# Mutations in a minibinder against an N-acetyltransferase domain

The target was the N-acetyltransferase domain of acetylglutamate kinase from Xanthomonas campestris pv. campestris. The site comprised an exposed β-strand and the helices and loops beside it.

Target sequence: ERVLRATSWDELDLPRLTSLIESSFGRTLVPDYFSNTKLLRAYVSENYRAAVILTDEGMLGASALIYLDKFAVLDDAQGEGLGRAVWNVMREETPQLFWRSRHNNQVNIFYYAESDGCIKQEKWKVFWYGLENFEQIQHCVAHCATRQPTLL

Starting 63-residue minibinder: REVVFSAFGITYKRFPFERNEGNPGLLERLDELKRTGGSVDEIFDVLTQLQRIQAEIREERRR

Backbone model:
């Protein structure tokens, strides 16, 4: 299955993407998600069964902060390795990344394997790769703690 | 990849600091934070200082 690469929301079928996200997480996406989310890049399998959404979180000094906002995979696609295929396409052009996940998320085994480091906080486990500066990592960790939810 | 650093919920696959170089008081401070349950900010402060000292040592060795 081919992986589509988008740098703006208007390159994507947003109703299909919404369905993918909501089915994957079992929750409803906030109504203003697309208007409020500053897309850096999205990677979506051509049949909308797996997606990675990266957001532009601004700068810390000269460093661009890139966040993994959504990693959505339909249950029927998980046994096919489609999630890893989409992730690998994203990772080939994303040298650094940070994200958060709930403590009991089954995907955390995958996230640990893909990360350079992580930290357990009260609500979230925060992961990163490609970051070496601890001041930058600390900033990213704090960002994850204050980031507003986008699923109801 | 293998875990080479884990303290109080921080896991880092490659610990970048040599055990007995730069500032042994900072490594002792990190160990103390592990025992007493220091805050995330205190742990990152120590890690940042260790990183700065390592950079200074590497710069001095280049000279």
């Amino acid at each position: 299955e081919r992986v589509l690469r988008a740098t703006s929301w208007d390159e994507l079928d947003l109703p299909r993407l919404t369905s993918l996200i909501e089915s994957s997480f079992g929750r409803t996406l906030v109504p203003d998600y697309f208007s409020n989310t500053k897309l850096l890049r999205a990677y979506v399998s051509e049949n909308y069964r797996a997606a990675v959404i990266l957001t532009d979180e601004g700068m810390l000094g000269a460093s661009a902060l890139i966040y993994l906002d959504k990693f959505a995979v339909l249950d029927d696609a998980q046994g096919e390795g489609l999630g890893r295929a989409v992730w690998n396409v994203m990772r080939e052009e994303t040298p650094q990344l940070f994200w958060r996940s709930r403590h009991n998320n089954q995907v955390n085994i995958f996230y640990y394997a893909e990360s350079d480091g992580c930290i357990k906080q009260e609500k979230w486990k925060v992961f990163w790769y490609g970051l070496e500066n601890f001041e930058q990592i600390q900033h990213c960790v704090a960002h994850c703690a204050t980031r507003q939810p986008t699923l109801l | 990849r293998e875990v080479v650093f884990s303290a109080f919920g921080i896991t880092y696959k490659r610990f970048p600091f040599e055990r007995n170089e730069g500032n042994p008081g900072l490594l002792e401070r990190l160990d103390e934070l592990k025992r007493t349950g220091g805050s995330v900010d205190e742990i990152f402060d120590v890690l940042t200082q260790l990183q700065r000292i390592q950079a200074e040592i590497r710069e001095e060795r280049r000279r």

All structures and effects on binding were computed predictions, and none was measured.

In the starting complex, the binder's second strand and its flanking residues paired with the target strand running from D116 to K120. The binder's second helix lay against a target helix bearing F134, E135, I137 and Q138. Each mutant was made from, and compared with, the best design at that point, called the parent. Below, target residues are marked as such, and all others belong to the binder.

## The second helix and the paired strand

The model suggested that T48->I left affinity for the target higher than before. On the second helix, T48 had rested against target E135, whereas isoleucine touched both that residue and target F134. The larger, nonpolar side chain probably suited the aromatic ring better, enough to offset a hydrogen bond lost between Y12 and the backbone of target L131. This mutant became the parent.

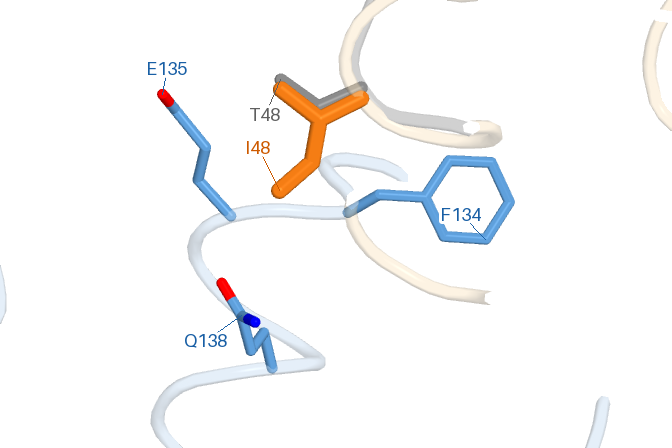
T48->I is shown near target F134, E135 and Q138, with the old side chain gray, the new one orange and target residues blue. In every panel, a dashed line is a polar contact in that particular model; a bond that most other predictions lack is treated as absent in the text.

With Y12->I, predicted binding came out about equal to that of the parent, which was retained. Isoleucine at this strand position lay against target W128 and F134 just as tyrosine had, suggesting that an aliphatic side chain could cover this patch as well as a ring.

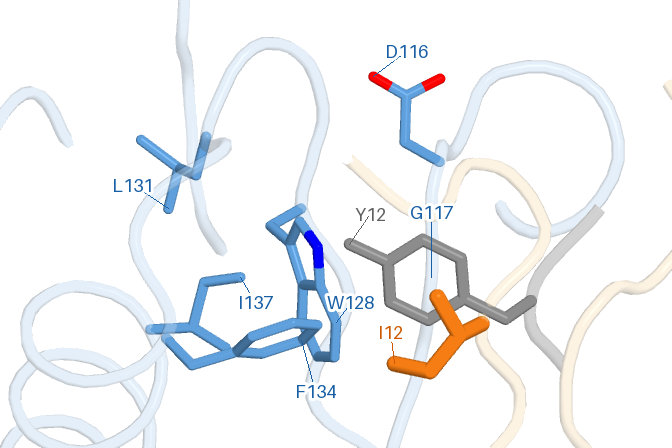
Y12->I is shown with nearby target residues, including W128, F134 and I137.

When T11->V was made, computed binding stayed put, and the mutation was not kept. The strand retained its backbone hydrogen bond to target C118. Exchanging the hydroxyl for a methyl group added side-chain contact with that cysteine, but to no evident benefit.

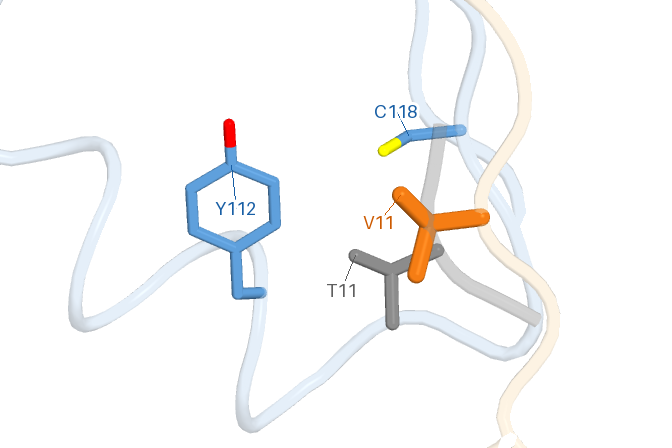
T11->V is shown beside target Y112 and C118.

A55->E was predicted to make binding no different, and the parent stood. Neither alanine nor glutamate at this position, late in the second helix, made a lasting contact with the target, so the new charge apparently had no partner there.

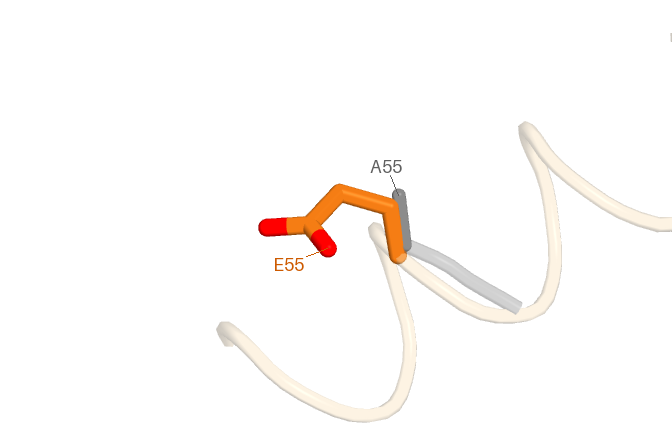
A55->E is shown, with no target residue close enough to draw.

## Around the target's aromatic residues

The model indicated that Y12->W/P16->E/Q51->W left affinity far lower than before. All three original residues had touched target F134, and Q51 had also hydrogen-bonded to the backbone of target E132 and F134. The mutant could not be placed reliably on the target and was discarded. Two bulky rings and a charge may have been too much for this closely surrounded patch, but no single mutation could be blamed.

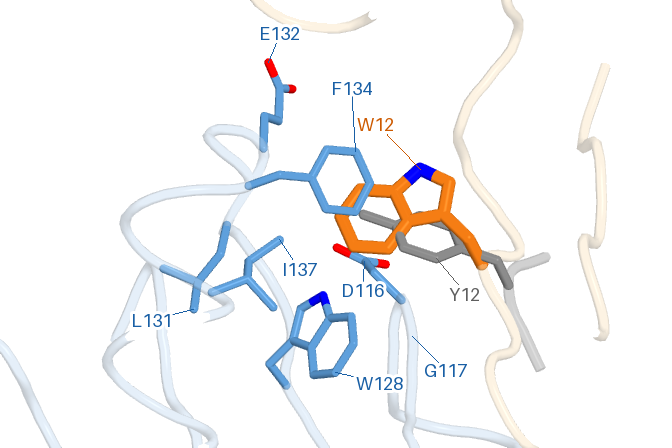
Y12->W is shown with nearby target residues, including W128, L131 and F134.

With T11->F, modelled binding was about equal to the parent's, and threonine was retained. Phenylalanine preserved the backbone hydrogen bond to target C118 and added packing against target Y112 and C118. Position 11 thus appeared to have room for a ring without profiting from it.

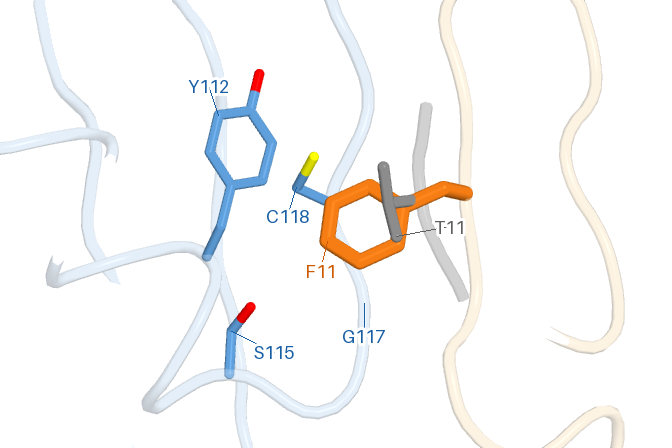
T11->F is shown beside target Y112, S115, G117 and C118.

When F44->Y was introduced in the second helix, predicted binding fell steeply, and the mutant was dropped. Phenylalanine had contacted target I119, F134, I137, Q138 and V141. Tyrosine lost target F134 and V141, and new contacts between binder E2 and target Y112 did not compensate. The hydroxyl was probably hard to accommodate in this largely nonpolar pocket and displaced the ring.

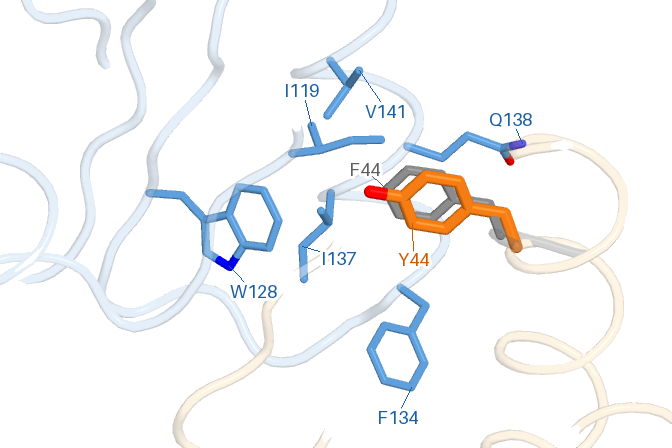
F44->Y is shown among target I119, W128, F134, I137, Q138 and V141.

I48->F was predicted to make binding far weaker, so isoleucine stayed. I48 had fitted against target F134 and E135, whereas the mutant had no dependable bound arrangement. Given the earlier gain over threonine, the position seemed to favor a nonpolar side chain of moderate size, with a rigid ring perhaps too large.

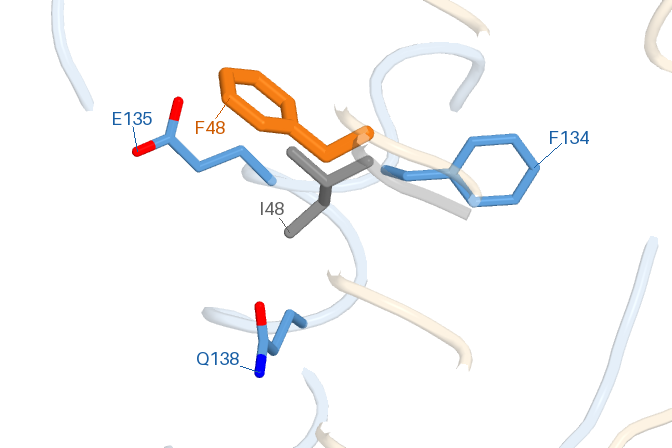
I48->F is shown near target F134, E135 and Q138.

## The paired strand and the first helix

The model suggested that T11->V/Y12->I/D31->Y raised affinity. V11 kept the backbone bond to target C118 and gained packing against target Y112 and C118, while I12 retained target F134 but lost target W128. Position 31, on the first helix, had no persistent target contact before or after. Elsewhere, K13 lost its hydrogen bond to target A113, and F44 lost contact with target V141. Because each strand mutation had been neutral alone, the gain could have come from their combination, from Y31, or from both. All three were carried forward.

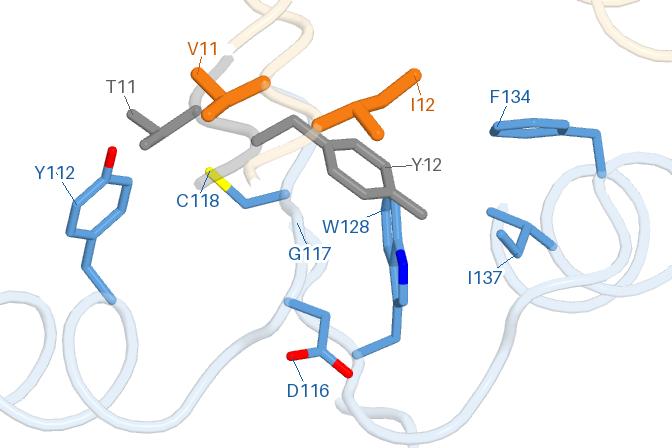
T11->V/Y12->I is shown with nearby target residues, including Y112, C118, W128 and F134.

With N23->S/T36->R/Q49->E, computed binding came out far weaker than for the parent, and the mutant was set aside. These positions, in a loop, the first helix and the second helix respectively, did not engage the target in either design. R14 even gained contacts with target D116, and F15 with target F134, so the contacts did not explain the loss.

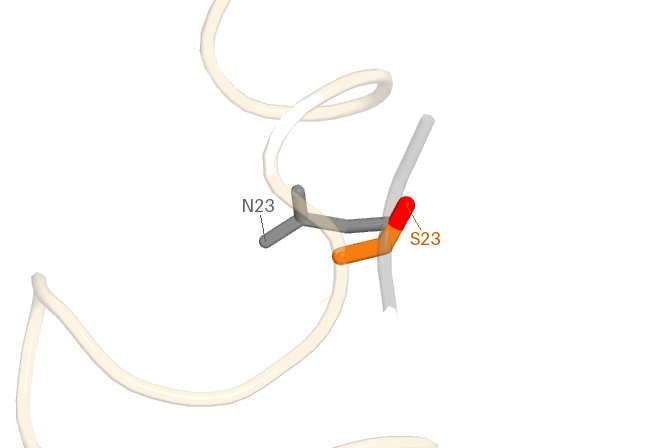
N23->S is shown, with no target residue within drawing distance.

## Charged side chains at and around the interface

When R52->Y was made, predicted binding went down sharply, and arginine was retained. R52, on the second helix, had formed a salt bridge with target E135, whereas tyrosine found no stable partner. Neighboring Q51 also lost its hydrogen bond to target E132 and its packing against target F134. New contacts from loop residues R14, F15 and P16 did not make up for this, suggesting that the charge pair helped seat this part of the helix.

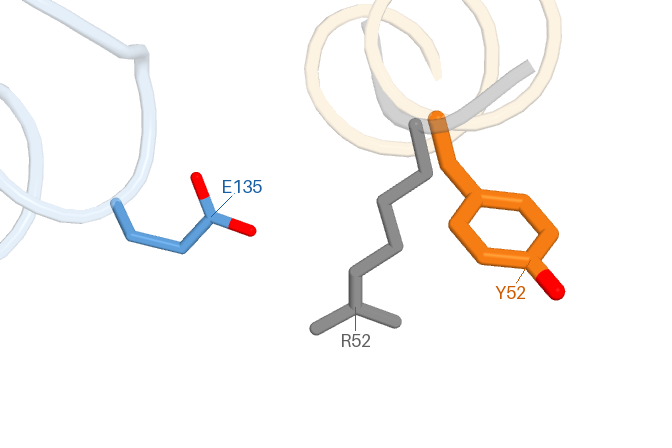
R52->Y is shown beside target E135.

K13->L was predicted to weaken binding and was not kept. Just past the second strand, lysine had hydrogen-bonded to the backbone of target Y112 and S115, paired its own backbone with target D116, and lain against all three. Leucine touched only target F134, which F15 also gained and F17 lost. A long side chain ending in a hydrogen-bond donor probably suited the target's backbone carbonyls in a way leucine could not.

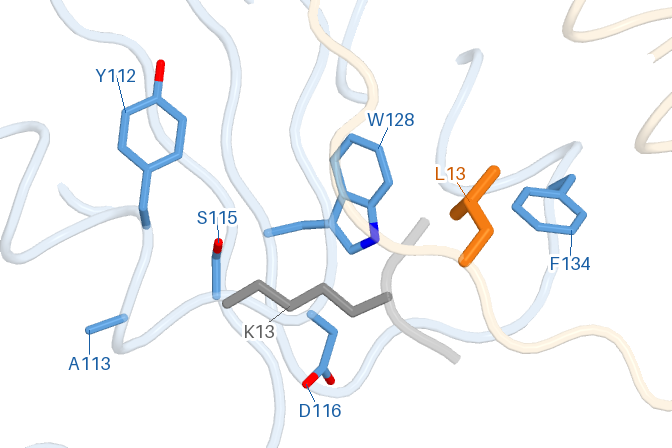
K13->L is shown with nearby target residues, including Y112, S115, D116 and F134.

According to the model, K34->A left affinity higher than before, and this mutant became the parent. Neither residue at this first-helix position made sustained contact with the target, although F44 regained its contact with target V141. A subtle change in how the helices sat was possible, but the contacts gave no direct explanation.

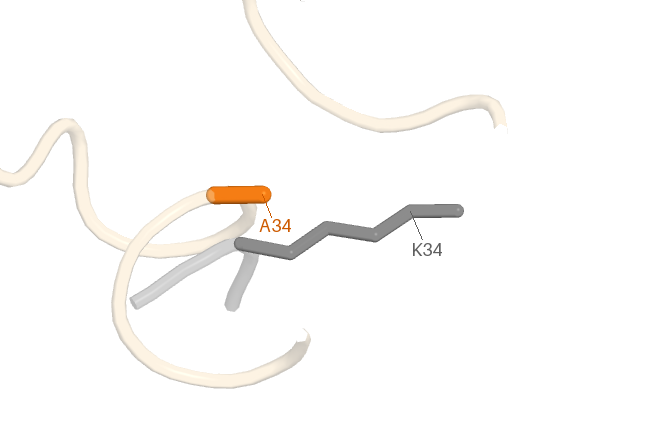
K34->A is shown with the old binder laid onto the new pose and no target residue close enough to draw.

## The loops and the interface rim

With F15->L, predicted binding came out weaker than for the parent, which was retained. F15, in the loop after the second strand, had no regular target contact, whereas leucine reached target F134. The added contact did not account for the decline, which might instead have reflected a change within the loop.

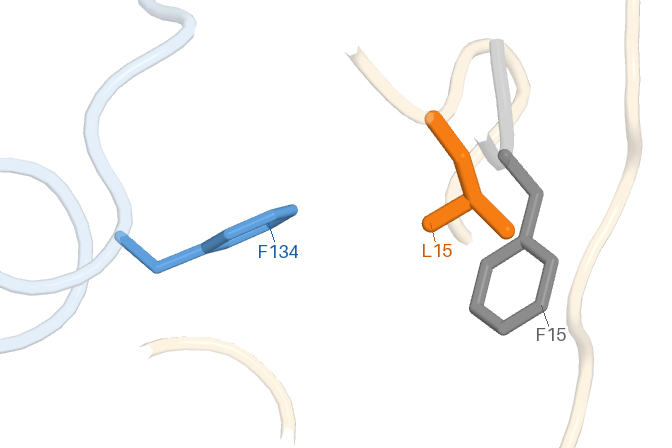
F15->L is shown near target F134.

When F8->P/F15->L/P24->I was made, modelled binding stayed about level, and the parent was unchanged. None of these loop positions held on to the target before or after. P16 gained contact with target F134, while F44 lost target V141 and Q51 lost its bond to target E132. The cost of F15->L alone was not seen here, so its effect apparently depended on the accompanying mutations.

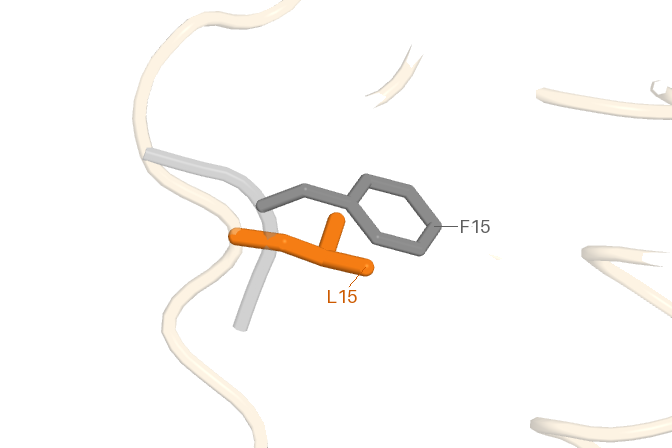
F15->L is shown, with no target residue near enough to include.

Q49->E was predicted to make no real difference to binding and was not adopted. Although adjacent to I48, neither glutamine nor glutamate engaged the target. This pointed to N23->S, T36->R or a combined effect as the source of the earlier large loss, though the parent had since changed.

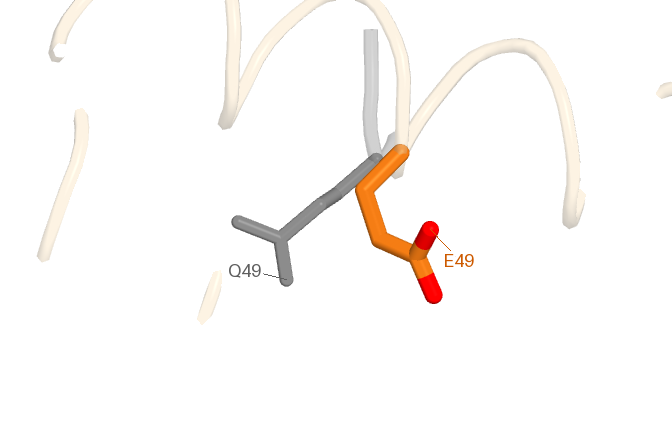
Q49->E is shown, with no target residue in drawing range.

## The strand and helix contact faces

The model suggested that V11->T/V40->T/I48->N left affinity far lower, and the mutant was discarded. T11 kept the backbone bond to target C118 but lost packing against it. On the second helix, T40 traded contact with target I119 for a hydrogen bond to target Q121. N48 still touched target F134 but replaced packing against target E135 with a bond to its backbone. The new hydrogen bonds probably did not repay the loss of nonpolar contact and the cost of removing water from polar groups, although individual effects were not separable.

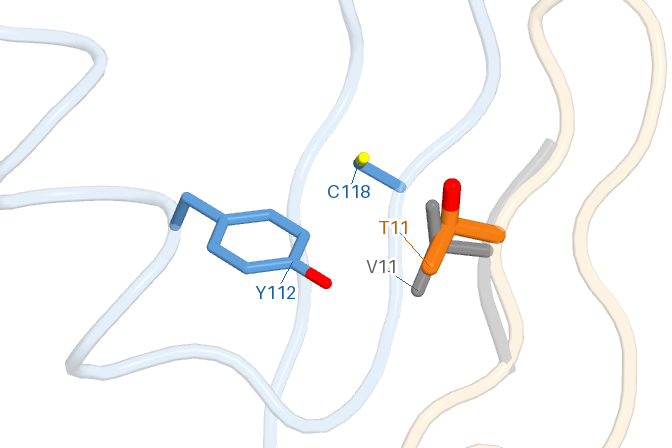
V11->T is shown beside target Y112 and C118.

With R52->K, computed binding came out weaker than for the parent, so arginine remained. Lysine preserved the positive charge but only grazed target E135, where arginine had formed a salt bridge. Together with the tyrosine result, this suggested that arginine's reach and broad guanidinium group mattered in addition to charge.

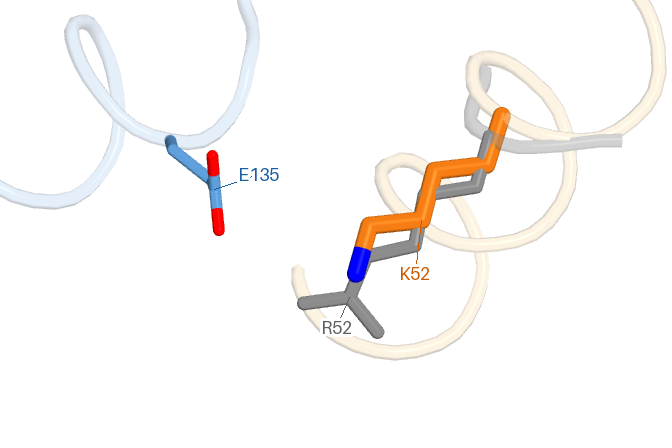
R52->K is shown beside target E135.

When I10->F/V11->T/I12->Y was made in the second strand, predicted binding went down, and the parent was kept. F10 contacted target I119 as isoleucine had, and T11 lost packing against target C118. Y12 kept target F134, added target D116 and W128, and hydrogen-bonded to the backbone of target L131. The decline despite these additions could have reflected the bulk of F10, the two reversions, or both.

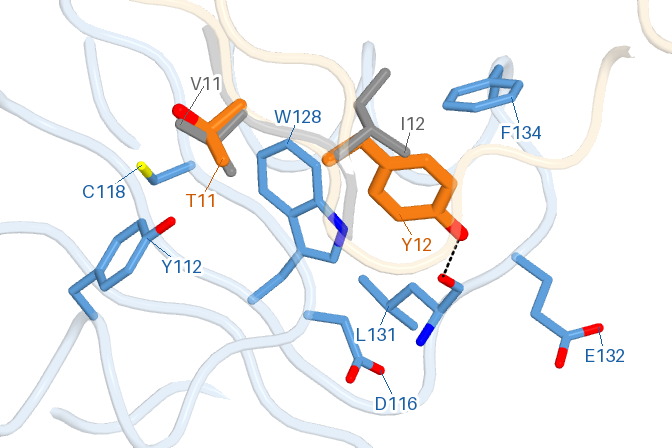
V11->T/I12->Y is shown with nearby target residues, including Y112, C118, W128, L131 and F134.

## The interface as a whole

The best design was the parent established by K34->A. It carried T11->V/Y12->I/D31->Y/K34->A/T48->I and was predicted to bind far better than the starting design, with a confidently modelled interface.

Final sequence: REVVFSAFGIVIKRFPFERNEGNPGLLERLYELARTGGSVDEIFDVLIQLQRIQAEIREERRR

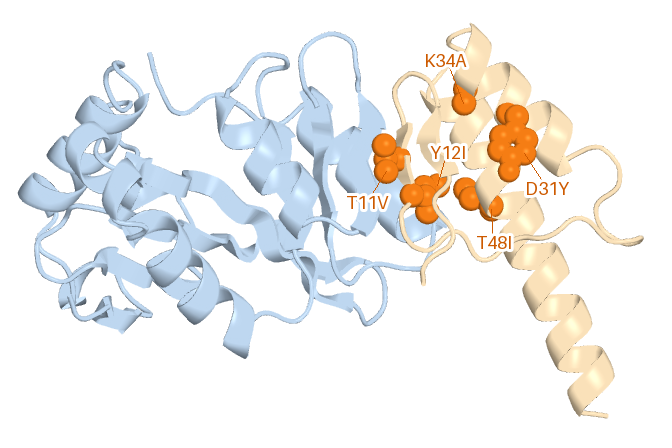
The final complex is shown with the target pale blue, the binder pale orange and side chains that differ from the start as orange spheres.

The predictions favored a binder that paired with the target strand and enclosed target F134. The backbones of G9, V11 and K13 bonded to target K120, C118 and D116, respectively. I12, F17, F44, L47, I48 and Q51 surrounded target F134, while I10 and V40 covered target I119. Among the residues tried, phenylalanine was preferred at 44 and the medium-sized, nonpolar isoleucine at 48. Position 11 tolerated threonine, valine or phenylalanine, and position 12 tyrosine or isoleucine. At the polar edges, the predictions favored lysine at 13 for the target backbone and arginine at 52 for target E135.

They disfavored a ring hydroxyl at 44, an aromatic ring at 48 and the tested replacements of K13 and R52. Combinations that crowded target F134 or made the contact face more polar also fared poorly. Positions away from the interface shifted predicted binding in both directions, and an added contact was not by itself a sign of a better design.